# Stepwise mutation of a nanobody against a DUF4440 domain-containing protein

The nanobody covers a surface of the target, a DUF4440 domain-containing protein, that is formed by β-strands, adjoining loops and the C-terminus. All structures and binding effects described here come from computational prediction, not experiment.

Target sequence: MPMTEKKLHEIYRTLVDGMIEKDTHAIDRVMMDGSYLTHITGYKQKKCEWLKAIEEETMKYYSVHEEFLEIIYRERTARVIARILVDARIDGYRNIWPLELTLFLVKFGKEWMISNIEAKMY

Starting nanobody: DVQLVESGGGLVQAGGSLGLSCAASGTIYSINIMGWYRQAPGKQREMVATSSSGGTAIYADSAKGRFTISRDNAKNTVYLQMNSLKPEDTAVYYCNYLFFKGPFSIGQYWGQGTQVTVSS

Predicted starting complex, target first:
């Protein structure tokens, strides 16, 4: 696996593991300030709002099963596309949510960071 | 409001097959998960199979390889084909309609249930 691809994959793992472990500090380090998560309904949730929801367990992630992962990159931009079965509790409803996440990343110097995340239900 | 109409239950001998259907009508939400849950006497209601509006099917371990969920989005109908039925599949089967009212607001509707009885 090329070095850039390994770095991008590590960022994806940091995000997913952070969601499950409630490690909002780790998530914060890989997401740009001012970034957001676009939910399947189209709502854009600011990073700080999302991390607070994780901390308070108004969004609780129990496990993630990866069905598909694709990493596409250029010199300074990248996308990680993941289809995942997410065991999560949202609004008090625990379910297995089949989500396609697209992580958009930008390179600043030597470091890659997530600029936004888009989710849709597949 | 969403109304759910279930059909297809009944009595069958072990090893047999049954098909269930559930038609949703009323206010239909484009982002939804329809599925089947079951409850045997003295047990908690458990997921059997779900089908997302995006086409993804998810099965409980007890259903894998024996049951098939499918949906017809034009009819807002979900089907459960149950093969190789066992006495432990005996339960009331409930249709479920799960949907997003808003980004952090989820609603659901349940059918009235249909009895499936598998005799040995």
């Amino acid at each position: 696996m090329p070095m850039t691809e390994k770095k991008l994959h590590e960022i994806y793992r940091t995000l997913v593991d952070g969601m499950i472990e409630k490690d909002t500090h780790a998530i914060d380090r890989v997401m740009m300030d001012g970034s957001y998560l676009t939910h399947i309904t189209g709502y854009k949730q600011k990073k700080c709002e999302w991390l607070k929801a994780i901390e308070e367990e108004t969004m609780k992630y129990y496990s993630v099963h990866e069905e598909f992962l694709e990493i596409i990159y250029r010199e300074r931009t990248a996308r990680v596309i993941a289809r995942i079965l997410v065991d999560a509790r949202i609004d008090g409803y625990r379910n297995i949510w089949p989500l396609e996440l697209t992580l958009f990343l930008v390179k600043f110097g030597k470091e890659w960071m997530i600029s936004n995340i888009e989710a849709k239900m597949y | 409001d969403v109304q759910l109409v279930e059909s297809g239950g009944g009595l069958v001998q072990a090893g047999g097959s049954l098909g269930l259907s559930c038609a949703a009508s009323g206010t239909i939400y484009s982002i939804n998960i329809m599925g089947w849950y079951r409850q045997a006497p003295g047990k908690q209601r458990e997921m059997v199979a779900t089908s997302s509006s995006g086409g993804t099917a998810i099965y409980a371990d007890s259903a894998k390889g024996r049951f098939t969920i499918s949906r017809d989005n034009a009819k807002n109908t979900v089907y459960l084909q149950m093969n190789s039925l066992k006495p432990e599949d005996t339960a009331v089967y409930y249709c479920n309609y799960l949907f997003f009212k808003g980004p952090f607001s989820i609603g659901q509707y349940w059918g009235q249930g249909t009895q499936v009885t598998v005799s040995s």

Numbering is sequential along each chain and follows no antibody scheme. Each step makes one mutation in the template, the best nanobody so far, which changes only when a variant outperforms it.

## Step 1: I to V at position 58

I58 in CDR2 rests against target I96. Relative to the template, the predicted binding outcome for valine is a gain. V58 keeps the I96 contact, so the contacts do not explain the improvement, though the shorter side chain may fit more easily. This variant becomes the template.

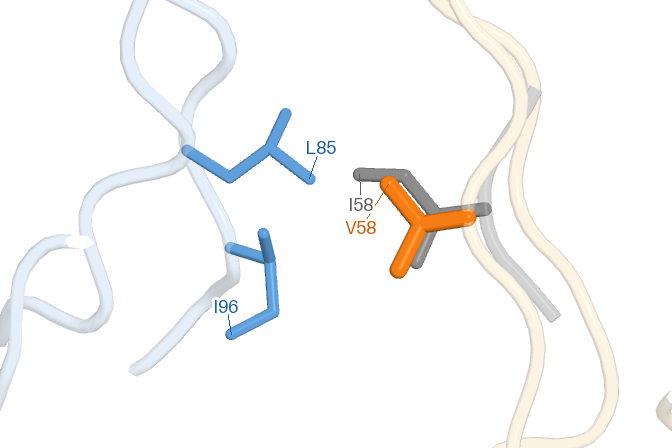
I to V at position 58 near target L85 and I96, with the old side chain gray, the new one orange and target residues blue. Only one of the repeated predictions is pictured each time, with dashes for its possible hydrogen bonds; the description keeps to bonds found in a majority of the models.

## Step 2: I to G at position 106

I106 in CDR3 lies against target I90, D91, Y93 and W97, and its backbone hydrogen-bonds to D91. After the mutation, the predicted affinity is much lower. G106 only grazes D91 and Y93, although binder F100 now reaches target I90. Removing the side chain probably leaves a hydrophobic patch unfilled and loosens the loop.

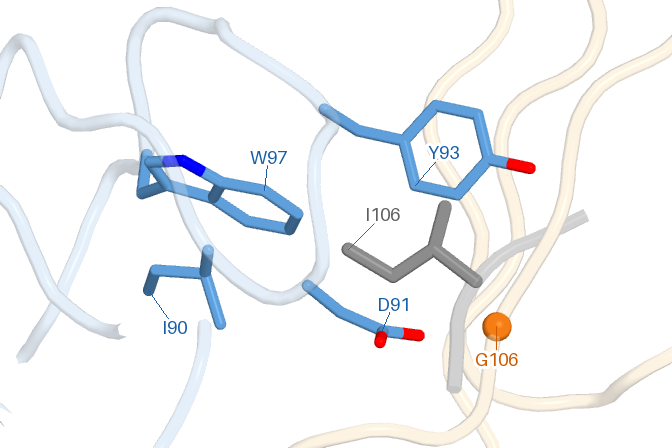
I to G at position 106, with target I90, D91, Y93 and W97.

## Step 3: F to Y at position 100

F100 in CDR3 contacts target I40, T41 and W97. In the tyrosine variant, the modelled interaction is essentially preserved. Y100 has the same partners, and binder V58 gains contact with target L85. The ring appears to do the work, with the hydroxyl adding little.

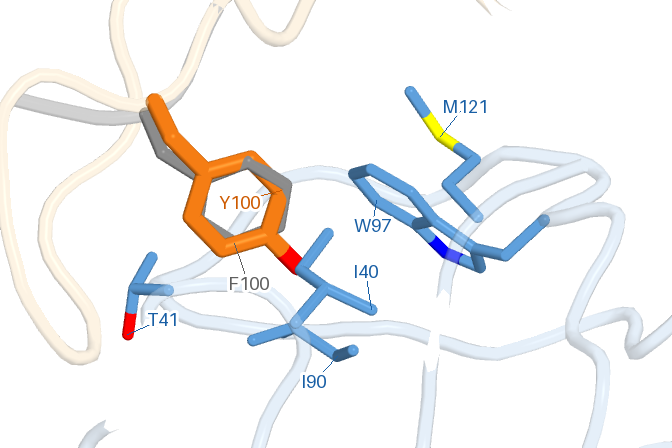
F to Y at position 100, with target I40, T41, I90, W97 and M121.

## Step 4: G to Y at position 54

G54 in CDR2 makes only glancing contact with target M121 and Y122. The computed binding outcome for tyrosine is a large loss. The variant has no reliable pose, so its contacts are unknown. A bulky ring may crowd the target's C-terminus, or the loop may need a backbone shape that glycine allows.

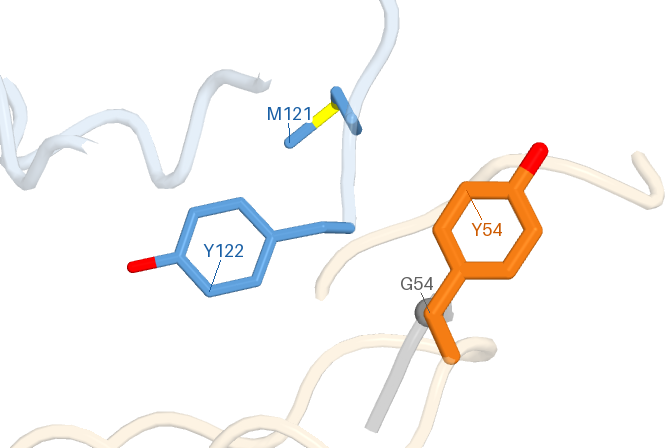
G to Y at position 54, with target M121 and Y122.

## Step 5: S to D at position 52

S52 in CDR2 touches target M121 and hydrogen-bonds to the backbone of Y122. With aspartate, the expected affinity is far lower. The complex cannot be modelled with confidence. Plausibly, a larger, charged group cannot replace the small hydroxyl so close to the target's backbone.

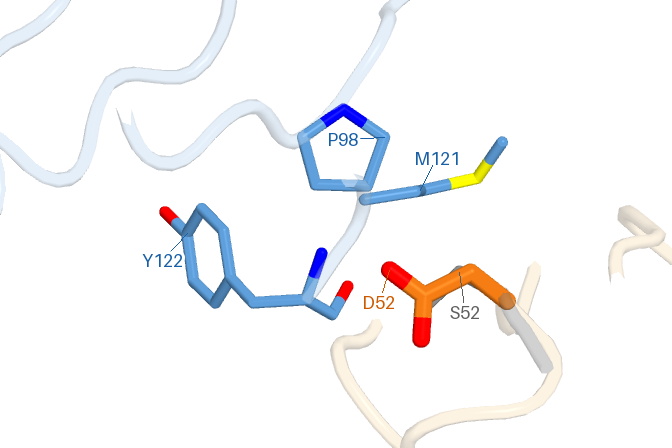
S to D at position 52, overlaid on the template's pose, with target P98, M121 and Y122.

## Step 6: I to W at position 106

I106 covers target I90, D91, Y93 and W97. In the tryptophan variant, the predicted interaction is greatly weakened. W106 retains only Y93, the hydrogen bond to D91 disappears, and binder F100 loses target W97. The indole seems too large for the site, so added hydrophobic bulk yields poorer packing.

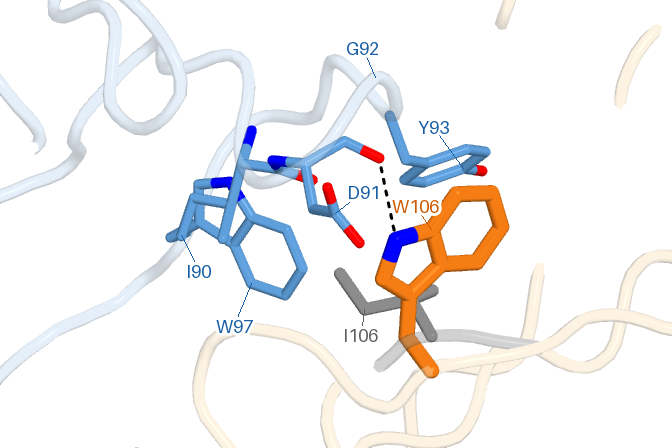
I to W at position 106, with target I90, D91, G92, Y93 and W97.

## Step 7: F to L at position 100

The ring of F100 spans target I40, T41 and W97. Against the template, the predicted binding outcome for leucine is a loss. L100 keeps I40 and T41 but misses W97. Elsewhere, binder L98 loses target Y93, while binder V58 gains target L85. Leucine likely lacks the reach and flat face that phenylalanine and tyrosine share.

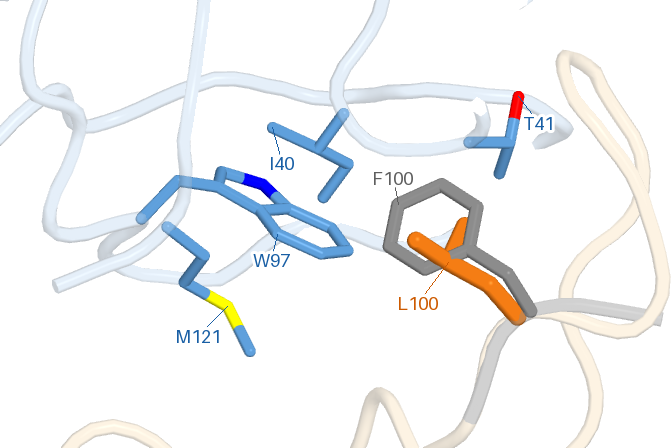
F to L at position 100, with target I40, T41, W97 and M121.

## Step 8: S to V at position 52

S52 sits against target M121, hydrogen-bonded to the Y122 backbone. After the change to valine, the computed affinity is much lower. V52 contacts P98 and M121, but its side chain cannot hydrogen-bond. Binder I31 also loses target M121, and binder L98 loses target N95. Together with aspartate, this suggests a need for a small, neutral hydrogen-bonding group.

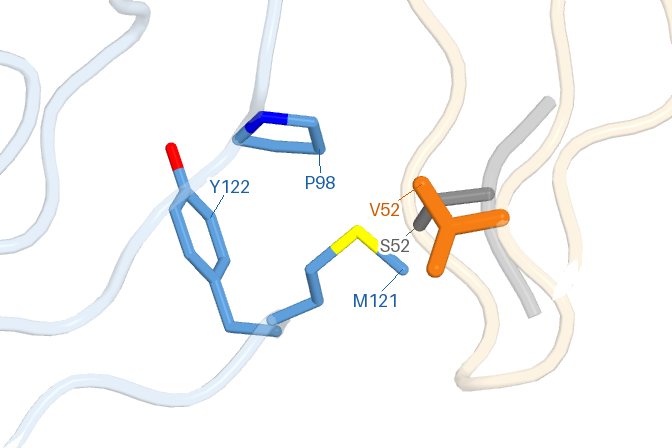
S to V at position 52, with target P98, M121 and Y122.

## Step 9: F to L at position 104

In the template, F104 in CDR3 contacts target H39, Y43 and Q45. In the leucine variant, the modelled interaction is strengthened. L104 keeps H39 and Y43 and trades Q45 for the less polar M59. The backbone of binder P103 gains a hydrogen bond to target T41, and binder V58 reaches target L85. A slimmer aliphatic side chain may let the loop settle closer. This variant becomes the template, carrying V58 and L104.

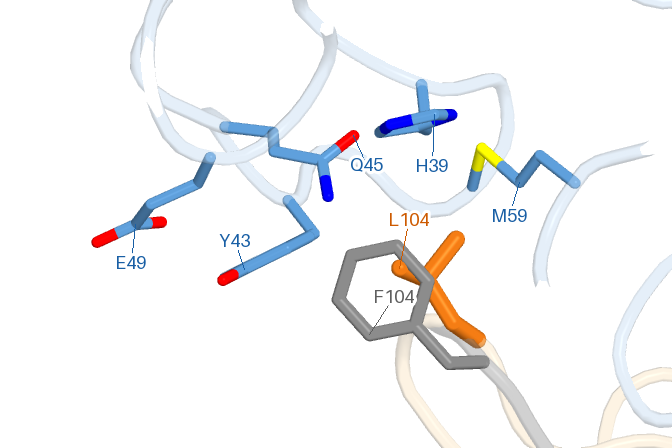
F to L at position 104, with target H39, Y43, Q45, E49 and M59.

## Step 10: P to Y at position 103

P103 in CDR3 leans on target Y43, and its backbone hydrogen-bonds to T41. Compared with the new template, the predicted binding outcome for tyrosine is a wash. Y103 keeps both interactions, though binder L98 loses target N95. A bond made by the backbone can evidently survive a very different side chain.

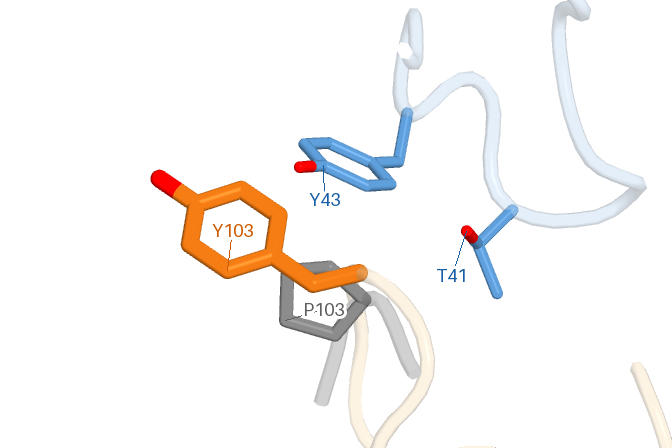
P to Y at position 103, with target T41 and Y43.

## Step 11: T to I at position 56

T56 in CDR2 contacts target P98 and Y122 and hydrogen-bonds to the Y122 backbone. After the mutation, the expected affinity is lower. I56 still touches both residues but forms no hydrogen bond. Losing the hydroxyl is the likely cost, echoing valine at position 52.

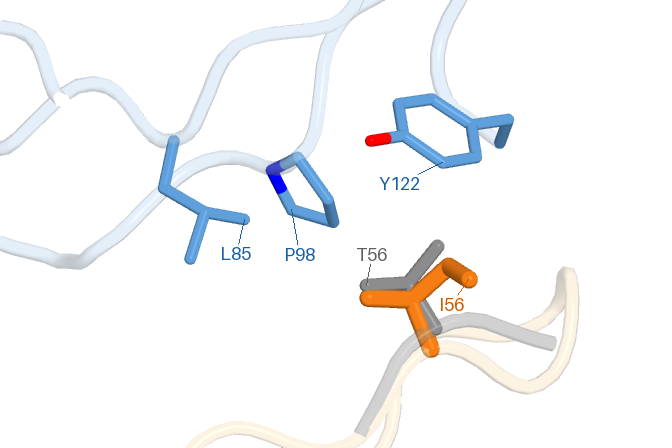
T to I at position 56, with target L85, P98 and Y122.

## Step 12: I to P at position 106

I106 meets target I90, D91, Y93 and W97, with a backbone hydrogen bond to D91. In the proline variant, the predicted interaction is roughly preserved. P106 contacts only I90 and Y93, so neither the hydrogen bond nor its contact with W97 appears essential. Isoleucine and proline both reach I90, which glycine and tryptophan do not, suggesting that a compact nonpolar fit matters most. Proline's rigidity may also compensate.

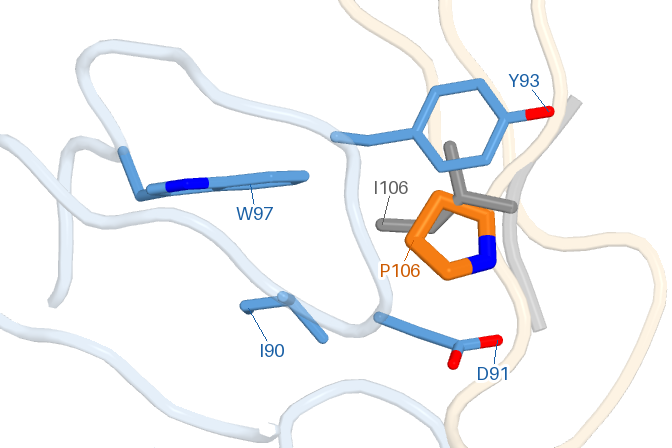
I to P at position 106, with target I90, D91, Y93 and W97.

## Step 13: S to K at position 105

S105 in CDR3 only brushes target D91. For lysine, the computed binding outcome is no appreciable change. K105 forms a salt bridge with D91, while binder L98 loses target N95. The charge pair may do little more than repay the cost of shedding water and ordering a long side chain.

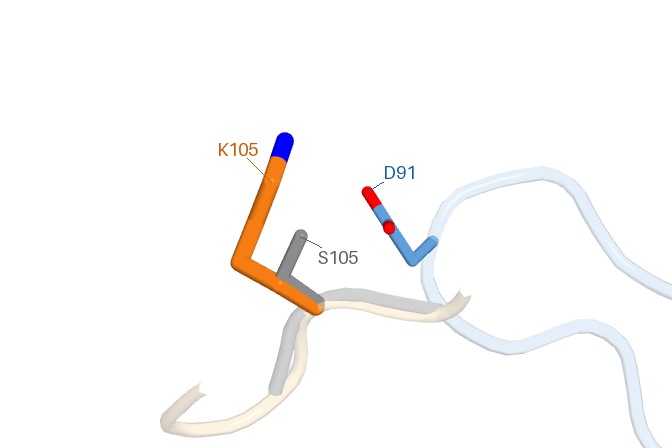
S to K at position 105, with target D91.

## Step 14: P to L at position 103

P103 touches target Y43 and is linked to T41 through its backbone. With leucine, the predicted affinity is about the same. L103 keeps both interactions, although binder L98 loses target N95 and binder L104 loses target M59. As with tyrosine, the identity of this side chain seems secondary.

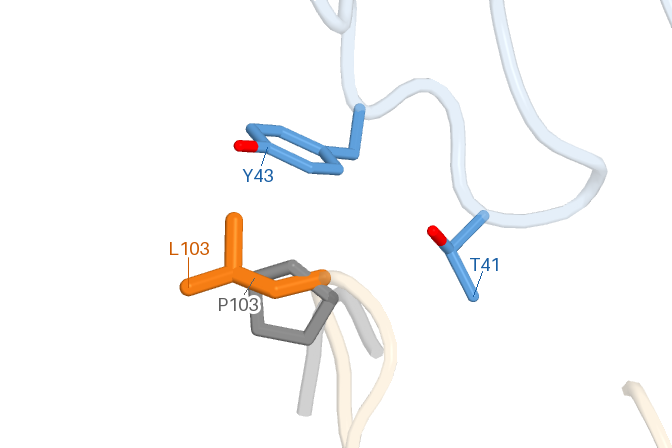
P to L at position 103, with target T41 and Y43.

## Step 15: N to R at position 32

N32 in CDR1 has only marginal contact with target M121. In the arginine variant, the modelled interaction is largely unchanged. R32 is just as peripheral, and its charge apparently finds no partner.

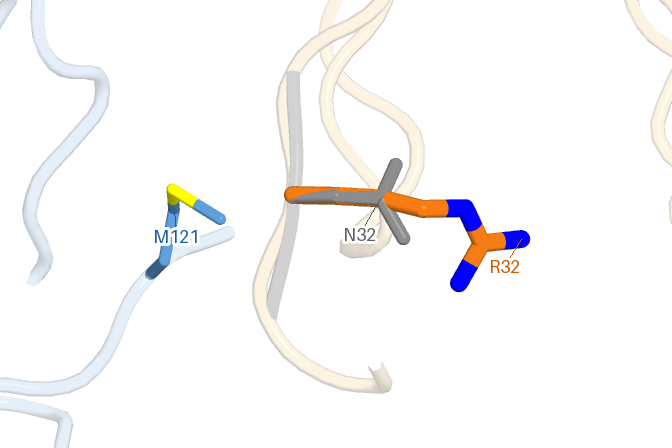
N to R at position 32, with target M121.

## Step 16: L to M at position 104

L104 nestles against target H39, Y43 and M59. The expected binding outcome for methionine is a wash. M104 keeps these partners, while binder V58 loses target L85 and binder L98 loses target N95. The site appears to accept either medium-sized, nonaromatic hydrophobic residue.

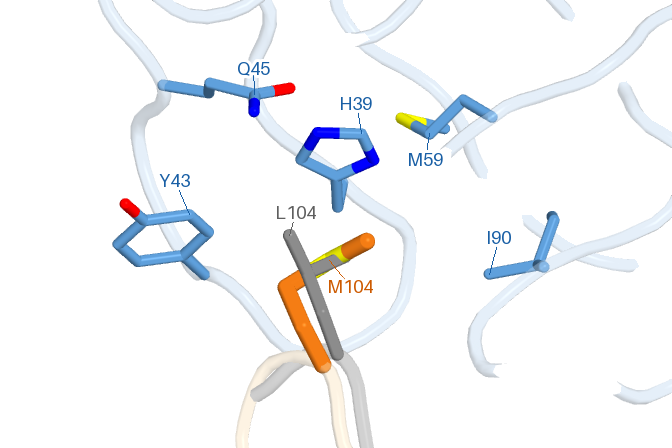
L to M at position 104, with target H39, Y43, Q45, M59 and I90.

## Step 17: F to Y at position 100

This mutation recurs in the template carrying L104, where F100 still contacts target I40, T41 and W97. The predicted affinity is again about the same. Y100 keeps those partners, supporting the inference that either ring serves.

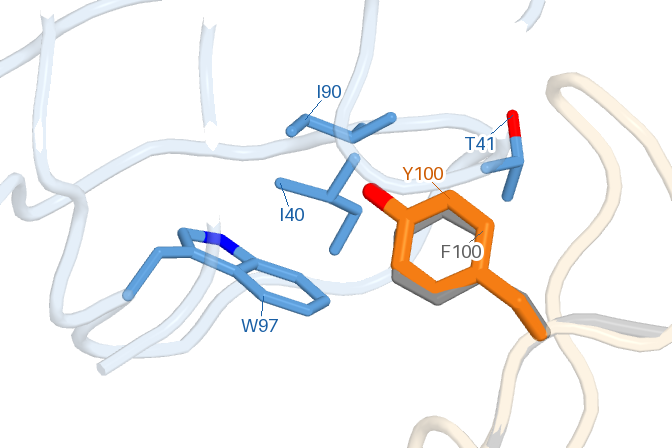
F to Y at position 100, with target I40, T41, I90 and W97.

## Step 18: F to K at position 100

F100 presents its ring to target I40, T41 and W97. In the lysine variant, the computed interaction is weakened. K100 still touches the same residues, but binder L104 loses target M59. Reaching W97 is thus not enough. A flexible, charged chain probably matches this largely nonpolar patch less well than an aromatic ring.

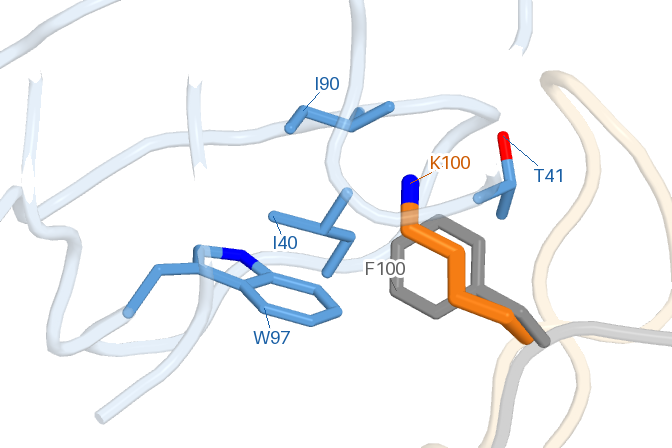
F to K at position 100, with target I40, T41, I90 and W97.

## The resulting design

The best design is the step 9 variant, combining I to V at position 58 with F to L at position 104. It is predicted to bind far better than the starting nanobody, and its interface is modelled with confidence.

Final nanobody: DVQLVESGGGLVQAGGSLGLSCAASGTIYSINIMGWYRQAPGKQREMVATSSSGGTAVYADSAKGRFTISRDNAKNTVYLQMNSLKPEDTAVYYCNYLFFKGPLSIGQYWGQGTQVTVSS

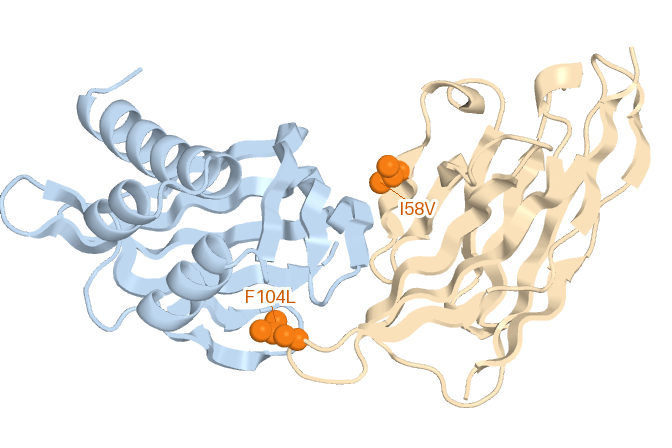
The final complex, with the target pale blue, the binder pale orange and side chains that differ from the start as orange spheres.

## What the predictions favor

In CDR3, the predictions favor nonpolar side chains matched to each site. Position 100 calls for phenylalanine or tyrosine against target I40, T41 and W97. Position 104 favors leucine or methionine against target H39, Y43 and M59, and position 106 suits isoleucine or proline against target I90 and Y93.

In CDR2, they favor the hydroxyl-bearing S52 and T56 for hydrogen bonds to the backbone of target Y122, with valine at position 58 against target L85 and I96. Binder I31, I33, L98 and Q108 also line the interface but are untested. Positions 32, 103 and 105 tolerate the substitutions tried without a predicted gain, even when a salt bridge forms.

The predictions argue against removing the hydroxyl at 52 or 56, placing tyrosine at 54, losing the aromatic ring at 100, and either emptying or overfilling the site at 106.